The target was the endoribonuclease YbeY from the Parcubacteria group.

Target sequence: MVVRSLDRRLARYEKPLRRTAEGFFKFHHMSKEIEIYLVNSSQMRRLNFKYRGVDKPTDVLAVESLKFPGEEDFLGEVYLNPSFLKSKPYDIHYILVHGLLHLLGFTHQKKGDNMKMEKREKEVLKWLEHRY

Starting minibinder sequence: NEFLDDFDDAEITEKIRELFKELEKERKKEGTKKEAIKELIKKAAKYRKKYKPTKRQMRAILKFIRFLLA

In silico complex, binder last:
């Protein structure tokens, strides 16, 4: 598991987000590899344009790994933009869980199952609060 | 390069940089995206077999291929 800031001003998020991601995979009884990056709004804007064709910053971007023999345990990356959350009713841990669930959805399920994501997000976050 | 901003320079060896140049050259060839994916994956698989990169290095190679295809 990689948790890394691409802007040194965001390094303070690395340890708490690593704990949340570790808890997420423990909650799901999974052994998967993931890369989580903290980015600023300028970096997120470029990423969002590259992968989604949208020239705007956003709060989270989940990018699925390319399928490759022998690398099936690697889910992909989640990019998180803490500065986007200043005016939002949710925190960085919530959007990390949201991004991770999206990656699991892209690798394992039909489109019709996405409506259960919000319920699962609440379950994971509630479990993490009890544990930490 | 925009791609390399996402990586620790210690992960990107000279052999990996050589592979990236080969992948770029292959991506520039005429053909469908599906054909390009097949050839790029084949080159990455050959590299893996010959040089046995670390898991982190292999992920960098796959992310670069995804970057070329985006």
């Amino acid at each position: 598991m990689v948790v890394r800031s691409l802007d040194r001003r965001l390094a303070r998020y690395e340890k708490p987000l690593r704990r949340t991601a570790e808890g997420f995979f423990k909650f799901h009884h999974m052994s998967k590899e993931i890369e989580i990056y903290l980015v600023n709004s300028s970096q997120m804007r470029r990423l969002n344009f590259k992968y989604r064709g949208v020239d705007k910053p956003t709060d989270v971007l989940a990018v699925e790994s390319l399928k490759f023999p022998g690398e099936e345990d690697f889910l992909g990356e989640v990019y998180l933009n803490p500065s986007f959350l200043k005016s939002k009713p949710y925190d960085i841990h919530y959007i990390l869980v949201h991004g991770l669930l999206h990656l699991l959805g892209f690798t394992h399920q039909k489109k019709g199952d996405n409506m259960k994501m919000e319920k699962r997000e609440k379950e994971v976050l509630k479990w993490l609060e009890h544990r930490y | 390069n925009e791609f390399l901003d996402d990586f620790d320079d210690a992960e990107i060896t000279e052999k990996i940089r050589e592979l990236f140049k080969e992948l770029e050259k292959e991506r520039k060839k005429e053909g469908t995206k599906k054909e390009a994916i097949k050839e790029l994956i084949k080159k990455a698989a050959k590299y893996r077999k010959k040089y046995k990169p670390t898991k982190r290095q292999m992920r960098a190679i796959l992310k670069f291929i995804r970057f070329l295809l985006a």

All structures and binding outcomes described here were computed, not measured.

## Trial 1: Lys63 to asparagine

With asparagine in place of Lys63, the binder was predicted to bind far more loosely than the starting design, which served as the baseline. Lys63 had formed a salt bridge with the target's Glu35, hydrogen-bonded to its Tyr37 and rested against its Glu77. The variant could not be placed reliably, perhaps because a short, neutral amide could not serve this acidic patch.

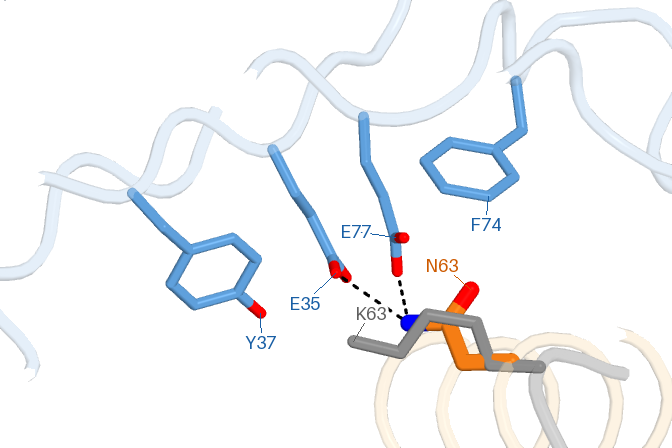
Asparagine (orange) in place of Lys63 (gray), with the target's Glu35, Tyr37 and Glu77 in blue. Each close-up shows one of several predicted models, with close polar atoms joined by dashes; the discussion ignores those that don't recur across predictions.

## Trial 2: Lys63 to tyrosine

In the variant with tyrosine in place of Lys63, the predicted interaction was greatly weakened. Again, no dependable binding geometry emerged. Tyrosine offered length and a hydrogen-bonding group, so the missing ingredient was probably lysine's positive charge.

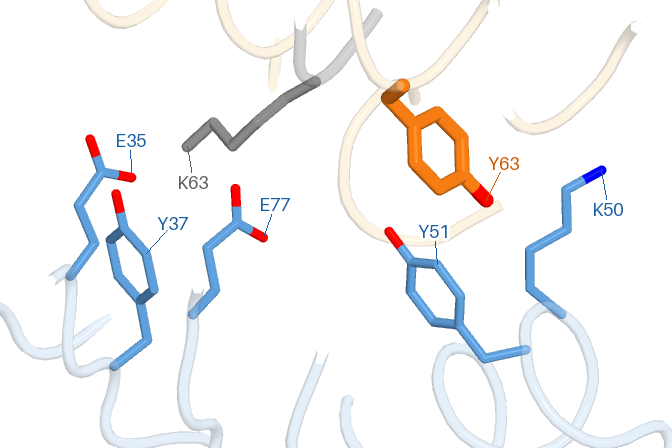
Tyrosine in place of Lys63, with the target's Glu35, Tyr37 and Glu77.

## Trial 3: Met58 to histidine

The variant with histidine in place of Met58 fell far below the baseline in predicted binding. Like methionine, histidine lay against the target's Phe68 and Glu71, but contacts shifted elsewhere, and the binder's Ala45 lost touch with Phe68. A rigid, polar ring may have suited that aromatic neighbor less well than a flexible, nonpolar chain.

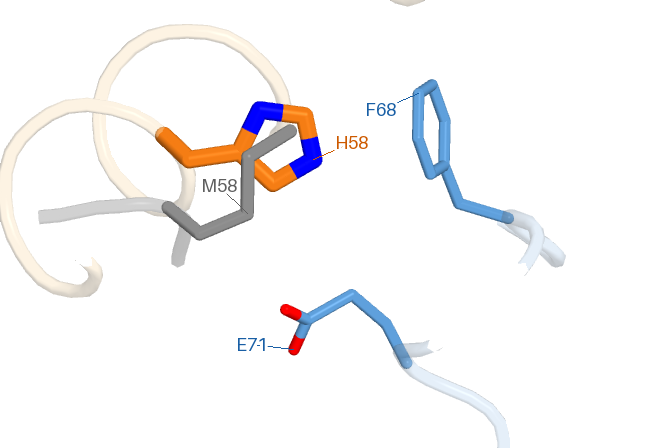
Histidine in place of Met58, with the target's Phe68 and Glu71.

## Trial 4: Phe7 to glutamate

When glutamate in place of Phe7 was modeled, the stability of the complex was essentially unaffected. Both side chains, on the binder's first helix, only grazed the target's Arg4, which suggested there was little to lose. Phe7 stayed.

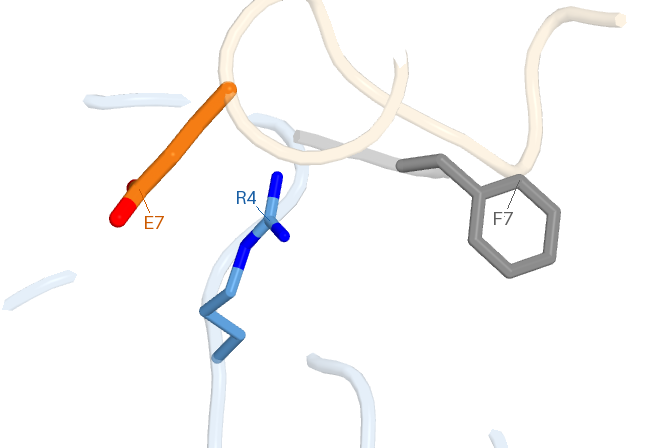
Glutamate in place of Phe7 near the target's Arg4, with the old binder overlaid on the new pose.

## Trial 5: Arg48 to tyrosine

Here tyrosine in place of Arg48 sharply lowered predicted binding. From the binder's third helix, arginine had gripped a target loop, packing against Phe68, hydrogen-bonding to the Pro69 backbone and pairing with Glu71. Tyrosine kept only the Phe68 contact, so the lost polar interactions probably mattered.

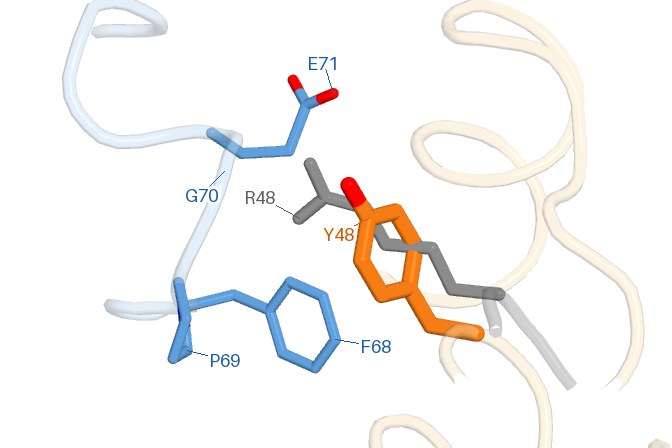
Tyrosine in place of Arg48, with the target's Phe68, Pro69 and Glu71.

## Trial 6: Arg48 to histidine

In a word, the prediction for histidine in place of Arg48 was worse. Histidine also touched the target's Phe68 without bonding to its Pro69 or Glu71. The penalty was milder than with tyrosine, but neither ring seemed able to reproduce arginine's long polar reach.

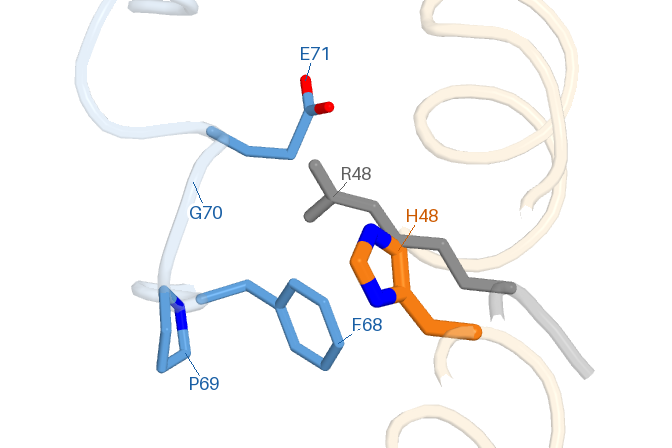
Histidine in place of Arg48, with the target's Phe68, Pro69 and Glu71.

## Trial 7: Glu2 to glutamine

With glutamine in place of Glu2, the binder was predicted to bind about as tightly as the baseline. A salt bridge from the first helix to the target's Arg46 dwindled to a glancing contact, suggesting that this charge pair contributed little. The change was not kept.

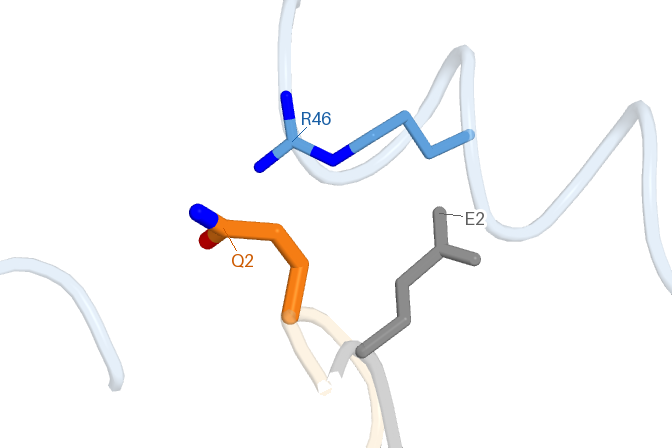
Glutamine in place of Glu2, with the target's Arg46.

## Trial 8: Arg66 to phenylalanine

In the variant with phenylalanine in place of Arg66, the computed interaction was severely weakened. From the fourth helix, arginine had touched the target's Tyr51 and Val63, hydrogen-bonded to its Glu64 backbone and paired with its Glu77. The variant had no trustworthy placement, possibly because a bulky ring without a hydrogen-bond donor fitted poorly against that strand.

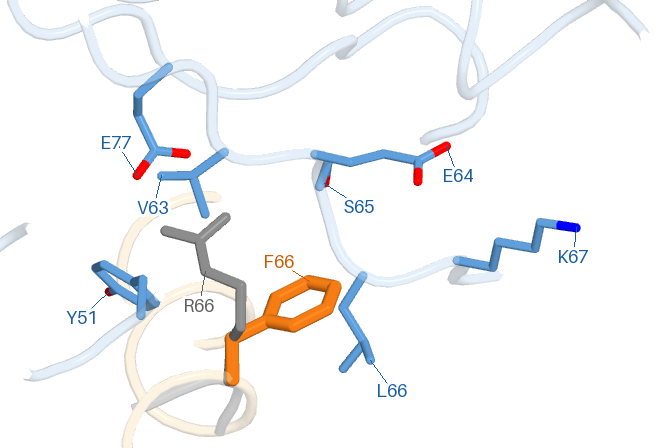
Phenylalanine in place of Arg66, overlaid on the earlier design's pose, with the target's Tyr51, Val63, Glu64 and Glu77.

## Trial 9: Arg66 to asparagine

The variant with asparagine in place of Arg66 outperformed the baseline in predicted binding and replaced it. Asparagine kept the hydrogen bond to the target's Glu64 backbone and settled against its Leu66, giving up arginine's other contacts. A compact hydrogen-bonding group therefore seemed more useful here than a charge. The binder's Arg48 also lost its salt bridge to the target's Glu71, hinting that its backbone hydrogen bond was the more valuable link.

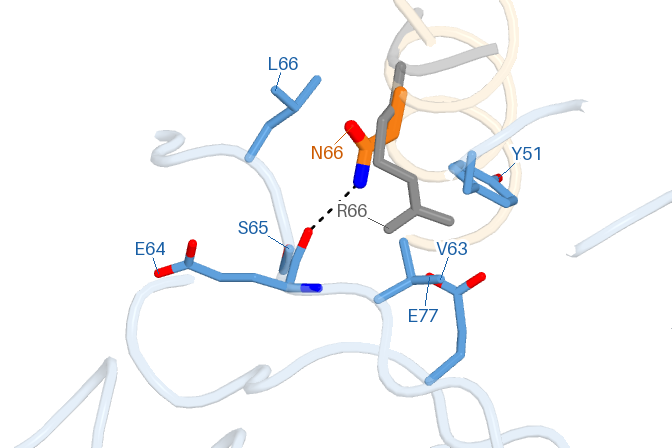
Asparagine in place of Arg66, with the target's Glu64, Leu66 and Glu77.

## Trial 10: Met58 to histidine, alongside Asn66

When histidine in place of Met58 was modeled on the new baseline, the complex was strongly destabilized. Methionine had still nestled against the target's Phe68 and Glu71, whereas this variant found no convincing arrangement. The apparent preference for a flexible, nonpolar chain held in both backgrounds.

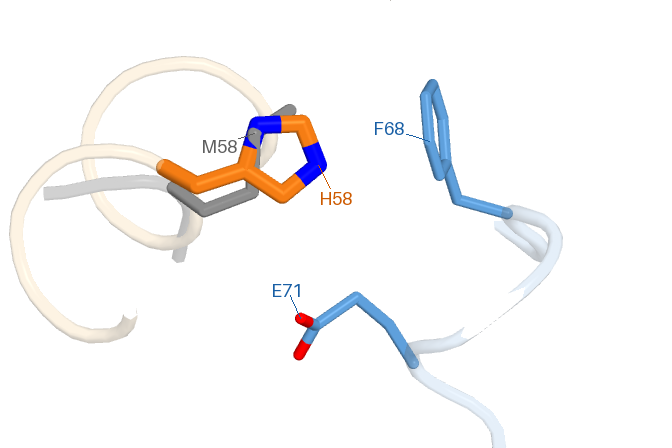
Histidine in place of Met58, with the target's Phe68 and Glu71.

## Trial 11: Arg59 to histidine

Here histidine in place of Arg59 raised predicted binding, and the change was carried forward. This fourth-helix position stayed against the target's Glu33 and Phe74, but traded salt bridges with its Glu33 and Glu71 for a hydrogen bond to Glu71. The binder's Phe7 also reached the target's Tyr79. A snugger fit may have outweighed the lost charge pairs.

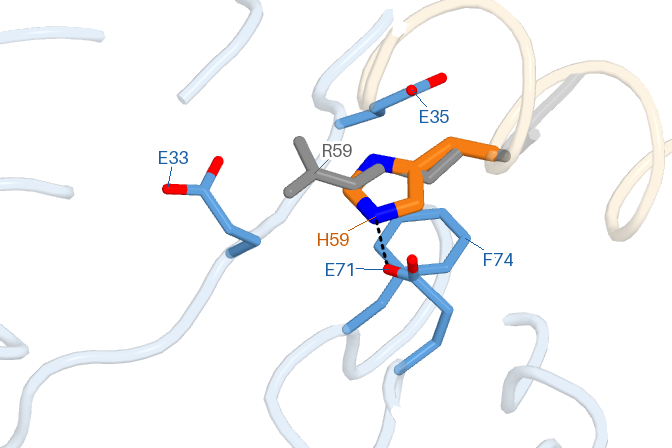
Histidine in place of Arg59, with the target's Glu33, Glu71 and Phe74.

## Trial 12: Lys55 to histidine

Put briefly, the prediction for histidine in place of Lys55 was far worse. Lysine, also on the fourth helix, had formed a salt bridge with the target's Asp73, and the variant's position on the target was uncertain. Shorter and mostly uncharged, histidine was probably a poor partner for that acidic loop.

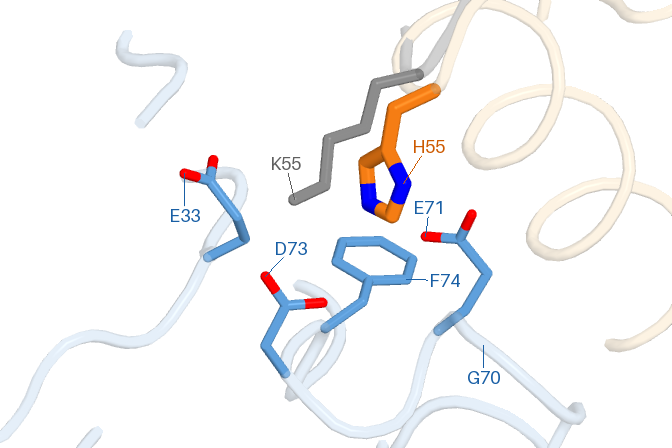
Histidine in place of Lys55, overlaid on the earlier design's pose, with the target's Glu71 and Asp73.

## Trial 13: Asp6 to leucine

With leucine in place of Asp6, the binder was predicted to bind more tightly, and it became the baseline. Aspartate had paired with the target's Arg46, whereas leucine lay along Gln43, Arg46 and Leu47 of that target helix. The binder's Phe67 also gained contact with the target's Tyr51. Covering the helix's nonpolar surface was apparently worth more than the salt bridge.

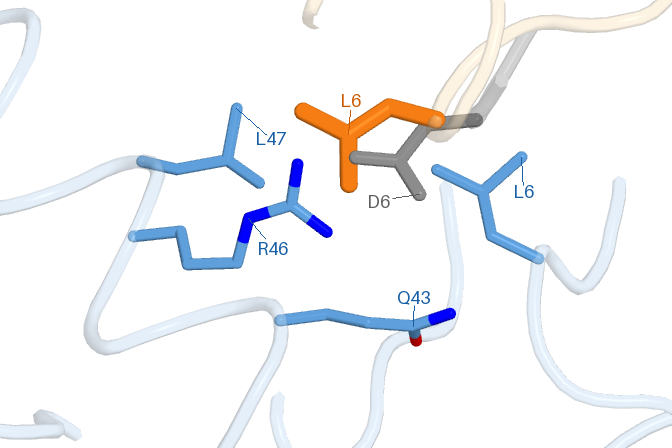
Leucine in place of Asp6, with the target's Gln43, Arg46 and Leu47.

## Trial 14: Glu2 to tryptophan

In the variant with tryptophan in place of Glu2, the predicted interaction was preserved. Glutamate by now only brushed the target's Arg46, while tryptophan covered its Arg46, Leu47 and Lys50. However, the binder's Leu6 and Phe67 lost contact with the target's Arg46 and Tyr51, respectively, so gains and losses may have canceled. Glu2 remained.

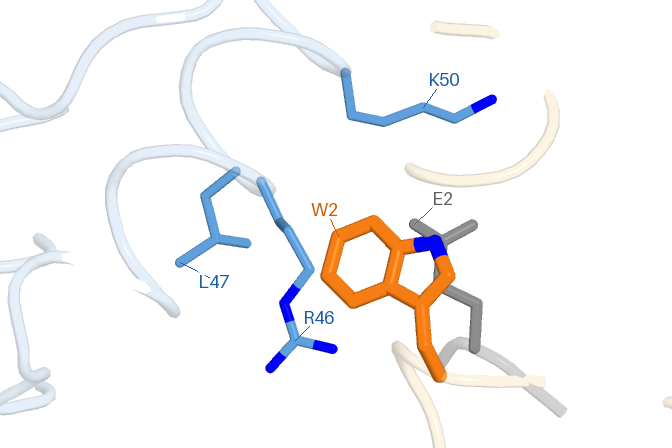
Tryptophan in place of Glu2, with the target's Arg46, Leu47 and Lys50.

## Trial 15: Leu6 to methionine

The variant with methionine in place of the binder's Leu6 paralleled the baseline in predicted binding. Methionine kept the contacts with the target's Gln43, Arg46 and Leu47 and also reached the target's own Leu6. Either nonpolar chain seemed sufficient, and leucine was retained.

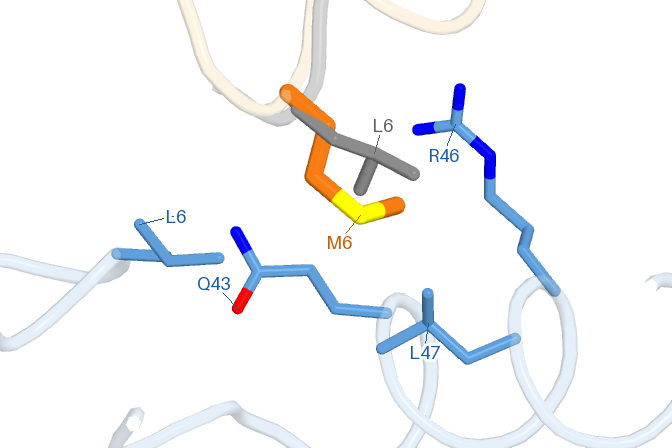
Methionine in place of the binder's Leu6, with the target's Leu6, Gln43, Arg46 and Leu47.

## Trial 16: Asp5 to glutamate

When glutamate in place of Asp5 was modeled, the complex was about as stable as before. The longer side chain turned a faint contact with the target's Arg46 into a salt bridge, but the binder's Leu6 lost its packing against that arginine, perhaps offsetting the gain. Asp5 stayed.

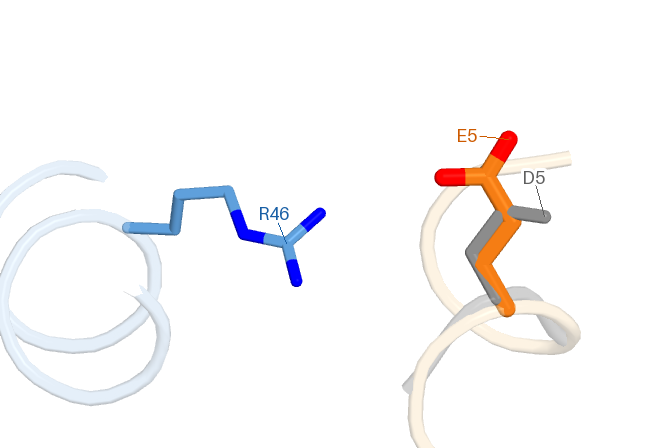
Glutamate in place of Asp5, with the target's Arg46.

## Trial 17: Phe67 to tryptophan

Here tryptophan in place of Phe67 kept predicted binding steady. Both fourth-helix residues leaned on the target's Lys50 and Tyr51 and hydrogen-bonded to that lysine through their backbone. The larger ring offered no evident advantage and was not adopted.

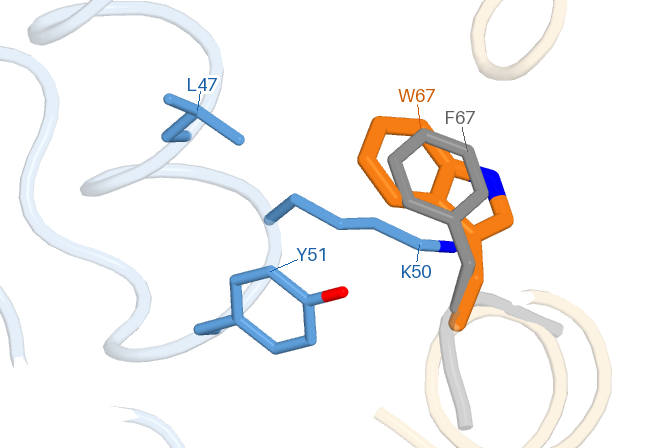
Tryptophan in place of Phe67, with the target's Leu47, Lys50 and Tyr51.

## The resulting design

The best design carried leucine in place of Asp6, histidine in place of Arg59 and asparagine in place of Arg66. It was predicted to bind far better than the start, with a confidently modeled interface.

Final sequence: NEFLDLFDDAEITEKIRELFKELEKERKKEGTKKEAIKELIKKAAKYRKKYKPTKRQMHAILKFINFLLA

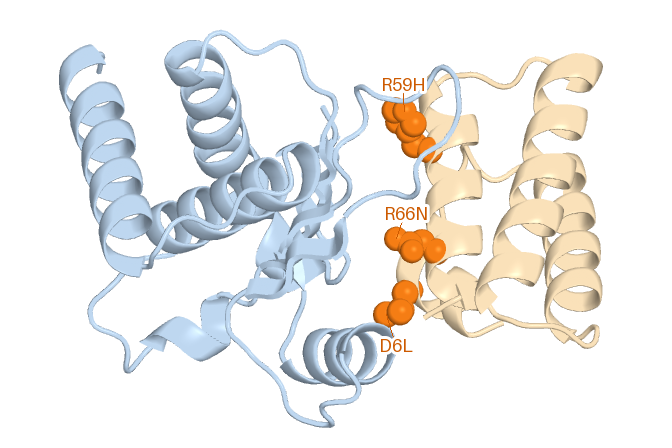
The whole final complex, with the target in pale blue, the binder in pale orange and the changed side chains as orange spheres.

## What the predictions favored

The binder's fourth helix carried much of the interface. The predictions favored lysines at binder positions 55 and 63, facing acidic target residues, and flexible, nonpolar methionine at 58 against the target's Phe68. On the third helix, they favored arginine at 48, which reached the backbone of the same target loop.

Compact hydrogen-bonding side chains fared better than arginine at two binder positions: histidine at 59 and asparagine at 66. Against the target's helix, the predictions favored leucine or methionine at binder position 6 and accepted either phenylalanine or tryptophan at 67.

The changes to avoid were the rings tried at binder positions 48, 58 and 66, and loss of the positive charge at 55 or 63. Extra contacts from positions 2 and 5 brought no predicted benefit.